# Designing a minibinder against a DUF2442 domain

The target is a DUF2442 domain-containing protein from the PVC group of bacteria, and the sequence used here may represent one domain of it.

Target sequence: METKGLKIVACKALPNYHIWIRFDDGLEGEVDLNHLVGKGIFEAWNSIDFFNDVQIDPRSDTVAWGDDIDLDAYVPRQKIEAKKKPNC

Starting binder, 75 residues: GIVEIEGRRFELEEDKPGEMQLLRIEDEELQRRVIRRWVEENIWAFRRKSRDGTIIFDAEDLDEALRILREVARQ

Folding the sequences together gives this model.
């Protein structure tokens, strides 16, 4: 399993400030972002339409919201692996 | 303010007092190492799309985030 295989091939917003992400090696899962809602720059997520418009930025291979912020793919990868890691 | 480690300067500012912190790391390799170490220690980091090296993290994590930055910068 490559730590550099961090290309995100799909993402979408889910209810309750979660996002779903799939990586190019087939790993997929949900990431809970509730703990950030309403804080600083994340006040933008108070608009659910803005949160729901999460997209993959093809230049950086990140998950991004508008022109404001993005999330390095390693971050959601680690969170998803931690939730699914019964072991490998 | 300014955090200096091993002769390197890092800008640390408040995005909103008590909520989020902004840290500028111009060295992209160092930034990636810091973000990756932070997530391993359960510290979330996001980046500004301005691409000026600014990363955003929860003010609650300030002390631990800086401890990790110092560790990574010494490597």

The site on the target includes an acidic stretch from Asp67 to Asp72, a hydrophobic patch formed by Leu33, Leu36, Phe42, Trp45, Leu71 and Val75, and a turn from Lys39 to Glu43. The binder lays a strand along the acidic stretch and rests a helix against the target's Tyr74.

All structures and binding outcomes here are computer predictions, not measurements. Each mutant is compared with the reference, the best design so far, beginning with the starting binder. Edits always name binder residues.

## The pairing strand and its surroundings

The first mutant combines Trp44Met and Phe46Val. Trp44, in the loop before the pairing strand, touches the target's Val31, Leu33, His35, Val75 and Lys79, while Phe46, on the strand, packs against its Leu36, Phe42, Trp45 and Leu71. The variant is predicted to leave the binder about as able to bind, and the reference stays. Met44 reaches the target's Leu33, Leu71 and Val75, and Val46 its Phe42, Ile69 and Leu71. Smaller hydrophobic side chains apparently cover the patch adequately.

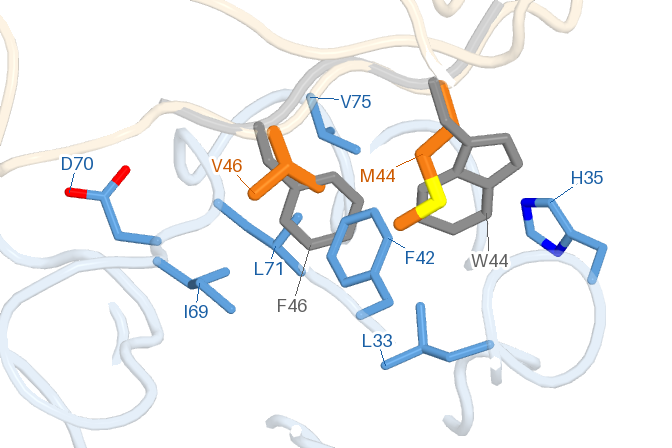
Trp44Met and Phe46Val near the target's Leu33, Phe42 and Leu71, with old side chains gray, new ones orange and target residues blue. These views use one predicted model apiece and draw its polar contacts as dashes; the text goes by what most predictions agree on, which may be fewer bonds.

Next come Met20Val and Arg48Ile. Met20, on another strand, lies against the target's Lys39 and Phe42, and Arg48, on the pairing strand, against its Ile41. Introduced together, the edits are a predicted setback for binding and are dropped. Val20 keeps only the target's Lys39, and Ile48 leaves Ile41 and merely grazes Asp68. Valine may be too short to reach the aromatic ring, although either edit could be responsible.

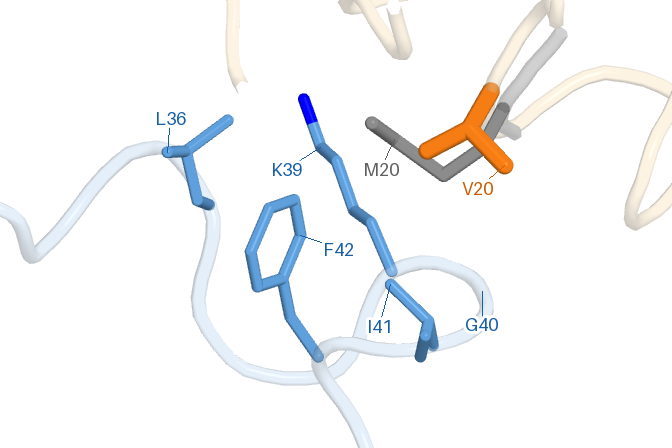
Met20Val beside the target's Lys39, Ile41 and Phe42.

Glu60Arg reverses the charge of a loop residue that just brushes the target's Lys39. With this edit, the binder's modelled hold is essentially unchanged, so the reference stands. Arg60 sits near the like charge of that lysine, while the binder's Arg48 gains a salt bridge to the target's Asp68. The two effects may cancel, or both may be too peripheral to matter.

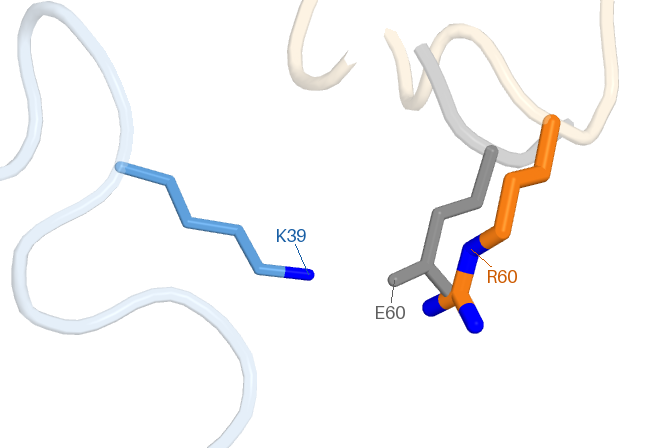
Glu60Arg next to the target's Lys39.

Arg47His alters a strand residue that pairs its backbone with the target's Asp70 and forms salt bridges to Asp70 and Asp72. The mutant is predicted to bind better and becomes the reference. His47 keeps the backbone pairing and hydrogen-bonds to the target's Asp72, which the binder's Ile35 now also touches. A compact polar ring may fit here better than a long, flexible arginine, even at the cost of the salt bridges.

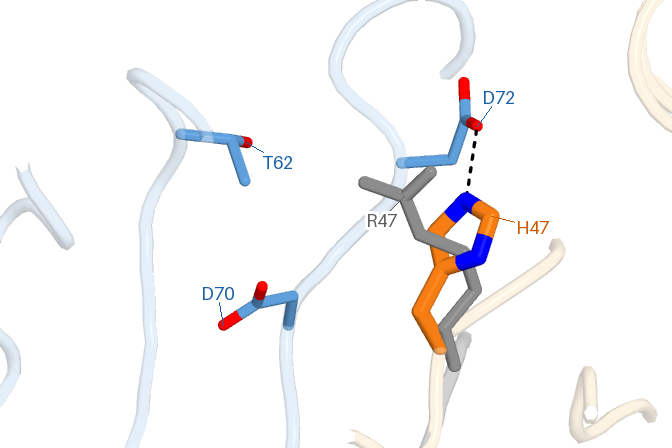
Arg47His with the target's Thr62, Asp70 and Asp72.

## The helix, the loops and the hydrophobic patch

Val39Trp is paired with His47Ser. Val39, on the binder's helix, nestles against the target's Tyr74, Val75 and Gln78, and His47 bonds to its Asp70 and Asp72. The pair is a large predicted setback and is discarded. No reliable binding arrangement emerges, so there are no new contacts to read. Tryptophan could crowd the helix, or serine could be too short to replace histidine.

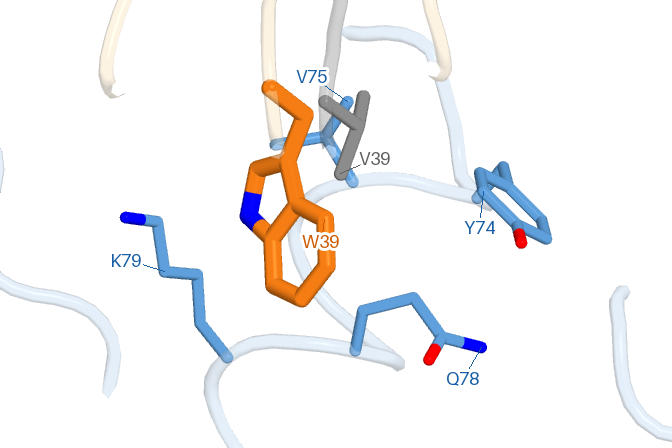
Val39Trp among the target's Tyr74, Val75, Gln78 and Lys79.

Another mutant carries Asp15Trp and Ile35Arg. Asp15, in a loop, touches the target's Gly40 and hydrogen-bonds to the backbone of its Ile41, while the helical Ile35 rests on its Asp72. With these edits, the predicted hold loosens greatly, and neither is kept. The complex is too uncertain to interpret. Both edits add bulk at existing contacts, which might outweigh any attraction between arginine and the acidic surface.

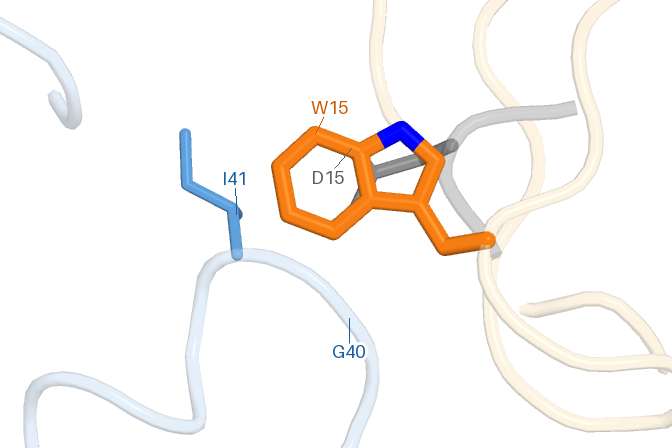
Asp15Trp beside the target's Gly40 and Ile41.

Met20Leu and Ala45Leu follow. Met20 contacts the target's Lys39 and Phe42, and Ala45 pairs its backbone with the target's Asp72. The variant is expected to be about as able to bind, leaving the reference in place. Leu20 retains both partners and adds the target's Gly40, while Leu45 preserves the pairing. Leucine seems a fair substitute for methionine, and position 45 appears to contribute mainly through its backbone.

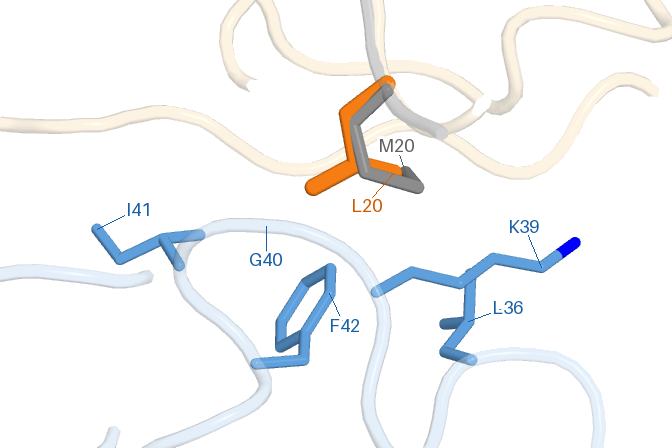
Met20Leu near the target's Lys39, Gly40 and Phe42.

Met20Phe alters the same contact with the target's Lys39 and Phe42, this time alongside Lys49Leu. Lys49, in the loop after the pairing strand, forms a salt bridge to the target's Asp57 and lies against its Asp67, Asp68 and Asp70. The combination is expected to be a severe setback and is rejected. The binder finds no dependable placement. Leucine among acidic groups is a plausible cause, but an oversized ring at position 20 could also contribute.

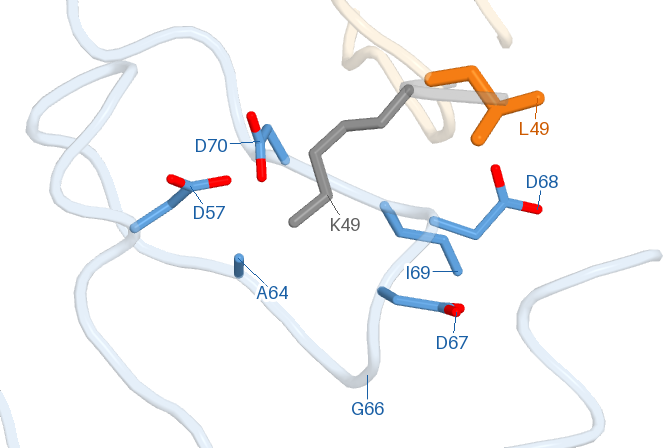
Lys49Leu, with the mutant laid onto the reference's pose, among the target's Asp57, Asp67, Asp68 and Asp70.

Glu19Asp and Glu60Asp shorten two acidic loop residues. Glu19 touches the target's Lys39 and hydrogen-bonds to its Gly40 backbone, and in the current reference Glu60 forms a salt bridge to that lysine. With both edits, the computed hold barely changes, and the reference is retained. The aspartates preserve these interactions, suggesting that the loops can accommodate either length of acid.

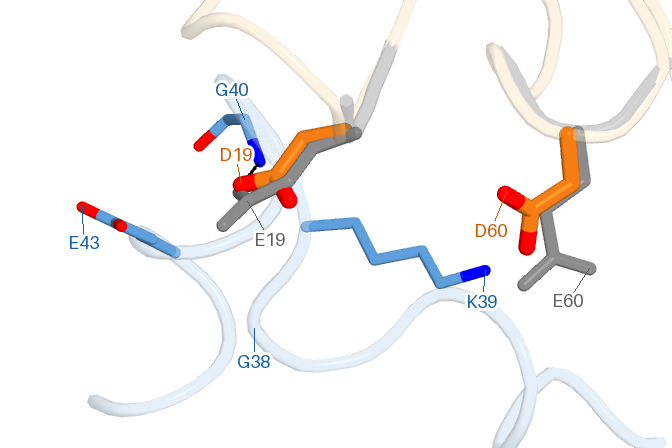
Glu19Asp and Glu60Asp around the target's Lys39, Gly40 and Glu43.

The next mutant joins Phe46Glu with Lys49Asn. Phe46 sits in the target's hydrophobic patch, and Lys49 reaches into its aspartate cluster. This variant is predicted to be far less able to bind and is set aside. No trustworthy complex is obtained. One edit puts a charge against nonpolar side chains and the other removes a complementary charge, so either could account for the loss.

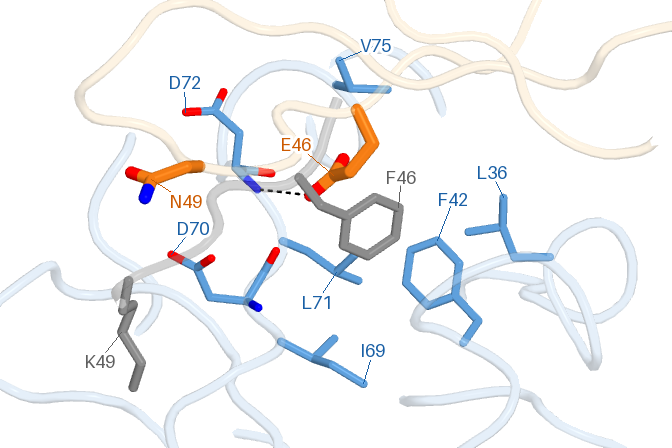
Phe46Glu and Lys49Asn with the target's Leu36, Phe42, Ile69, Asp70 and Leu71.

## The target's Lys39 to Glu43 turn

Met20Ile and Leu22Tyr lie on the same strand. Met20 packs against the target's Lys39 and Phe42, whereas Leu22 has no consistent partner. Introduced together, they are a predicted improvement, and this mutant becomes the reference. Ile20 keeps both contacts and adds the target's Gly40, Tyr22 lightly touches its Ile41, and the binder's Ile56 now meets its Phe42. Packing around the turn may be more complete, though the gain cannot be assigned to one edit.

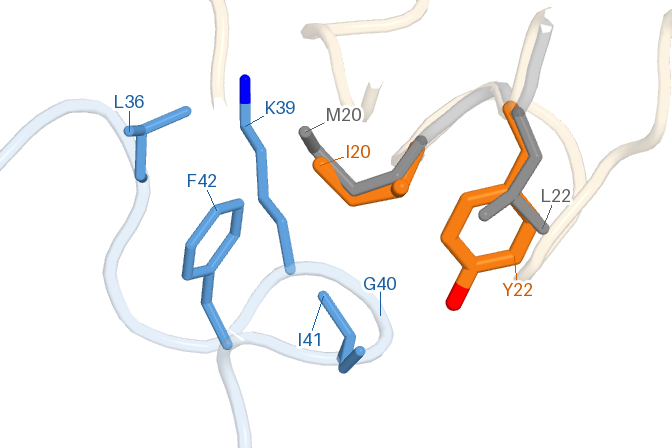
Met20Ile and Leu22Tyr beside the target's Lys39, Gly40, Ile41 and Phe42.

Glu19Asp returns, now with Tyr22Ile. Glu19 contacts the target's Lys39 and Gly40, and Tyr22 skims its Ile41. With this pair, the modelled hold loosens, so the reference stays. Asp19 reproduces the glutamate's contacts, but Ile22 makes no lasting contact with the target. Because Glu19Asp is tolerated in an earlier pair, losing the tyrosine is the likelier cause, although its faint contact explains little.

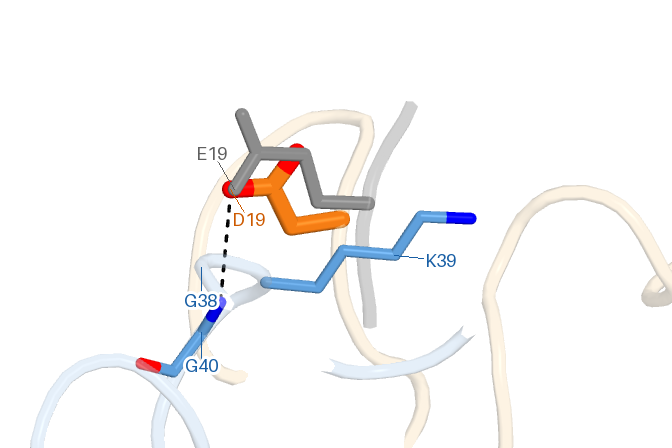
Glu19Asp near the target's Gly38, Lys39 and Gly40.

## The helix face and the acidic edge

Val39Ala trims the helix residue that touches the target's Tyr74, Val75 and Gln78. The mutant is expected to bind about equally well and is not carried forward. Ala39 still meets the target's Tyr74 and Val75, and its backbone hydrogen-bonds to Gln78. The helix seems to lie close enough for a methyl group to suffice, which would also fit crowding in the earlier tryptophan mutant.

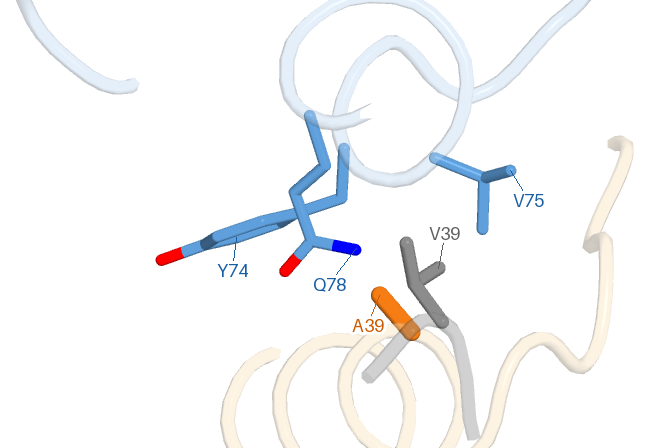
Val39Ala against the target's Tyr74, Val75 and Gln78.

Phe46Glu now appears alone, replacing the ring that packs on the target's Leu36, Phe42, Trp45, Ile69, Asp70 and Leu71. Introduced into this binder, it is a major predicted setback and is discarded. Again the binder has no credible placement, and here a single edit is sufficient. Burying a carboxylate in a hydrophobic patch bordered by aspartates is probably very costly.

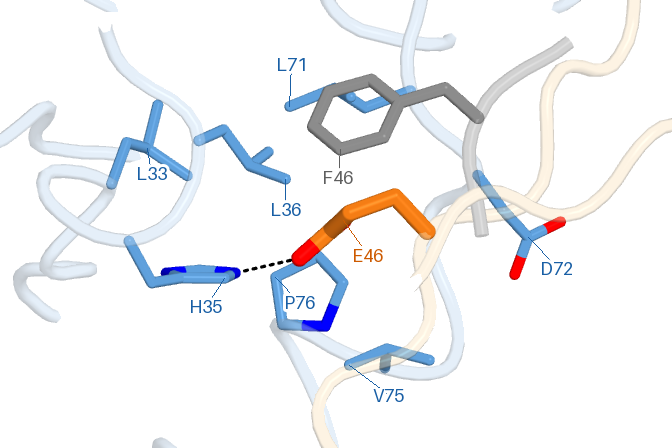
Phe46Glu near the target's Leu33, Leu36, Leu71 and Val75.

Pro17Lys changes a loop residue with no regular target contact, and Arg36Glu changes a helix residue resting on the target's Tyr74. With these edits, the predicted hold tightens, giving a new reference. Lys17 forms a salt bridge to the target's Glu43 as the binder's Lys16 loses its own, and Glu36 stays against the tyrosine. The binder's Arg32 also gains a salt bridge to the target's Asp72, and its Glu40 a hydrogen bond to Tyr74. The benefit may come from this rearranged polar network, with neither edit isolated.

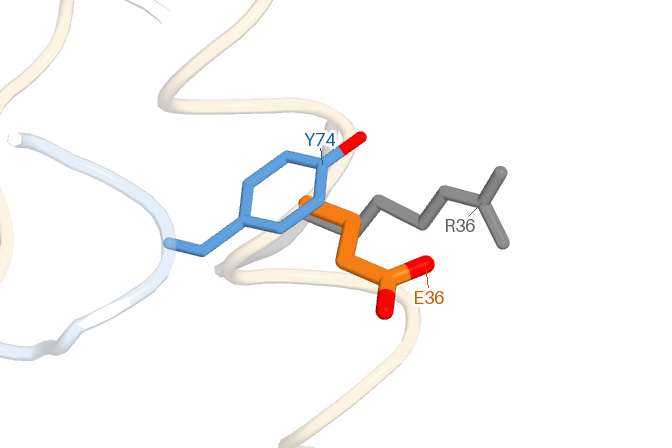
Arg36Glu beside the target's Tyr74.

Phe46Thr and His47Glu alter neighbors on the pairing strand. Phe46 fills the hydrophobic patch, while His47 bonds to the target's Asp70 and Asp72. The variant is predicted to be much less able to bind and is dropped. The binder shifts: Thr46 retains only the target's Leu71 from the patch and hydrogen-bonds to Asp72, and Glu47 pairs with the backbone of Asp72 instead of Asp70. Since the similarly sized valine is tolerated at 46 in the first mutant, threonine's polarity or the added acid at 47 is a likelier cause than size alone.

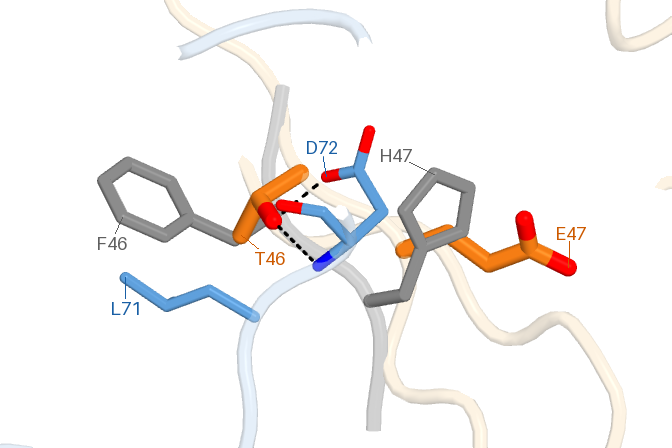
Phe46Thr and His47Glu by the target's Leu71 and Asp72, with the old binder laid onto the new pose.

Arg48Asp and Ser50Lys sit where the pairing strand runs into a loop. Arg48 only brushes the target's Asp68 and Asp70, and Ser50 has no stable contact. Together the edits are a predicted improvement, and the mutant becomes the reference. Asp48 remains marginal, but Lys50 forms a salt bridge to the target's Asp68 and a hydrogen bond to its Asp67 backbone. The binder's Lys49 also regains its salt bridge to the target's Asp57. The positive charge seems better placed at 50 than at 48, though the edits are not tested separately.

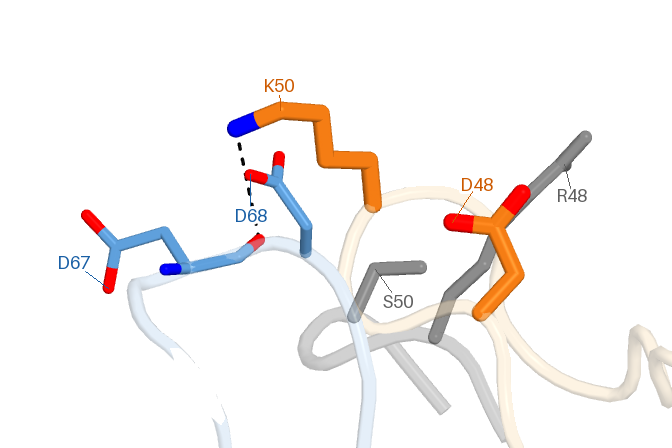
Arg48Asp and Ser50Lys beside the target's Asp67 and Asp68.

## What the target wants from a binder

The best design carries Pro17Lys, Met20Ile, Leu22Tyr, Arg36Glu, Arg47His, Arg48Asp and Ser50Lys. It is predicted to bind far better than the starting binder, with a confidently modelled interface.

Final sequence: GIVEIEGRRFELEEDKKGEIQYLRIEDEELQRRVIERWVEENIWAFHDKKRDGTIIFDAEDLDEALRILREVARQ

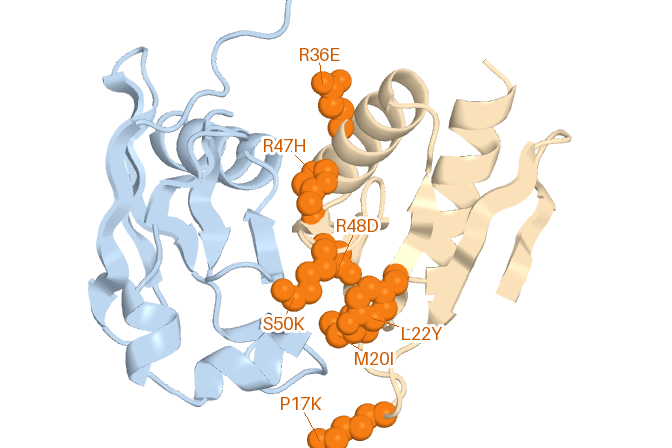
The final complex, with the target pale blue, the binder pale orange and side chains that differ from the start as orange spheres.

The predictions favor a binder that pairs its backbone at positions 45, 47 and 49 with the target's acidic stretch while covering the adjacent patch with hydrophobic side chains at 44 and 46. Tryptophan and phenylalanine serve there, and methionine with valine is tolerated. Histidine is preferred to arginine at 47, and lysines at 49 and 50 complement the target's aspartates.

Around this core, the predictions favor a small nonpolar residue at binder position 39, and isoleucine at 20 together with tyrosine at 22 beside the target's Ile41 and Phe42. Lysine at 17, facing the target's Glu43, is favored in combination with glutamate at 36. Position 60 appears tolerant of either charge.

The clearest thing to avoid is an acid at binder position 46. Removing the charge of Lys49, placing serine or glutamate at 47, and adding bulk at 15, 20, 35 or 39 also accompany large predicted losses, though only in paired edits that leave the individual cause uncertain.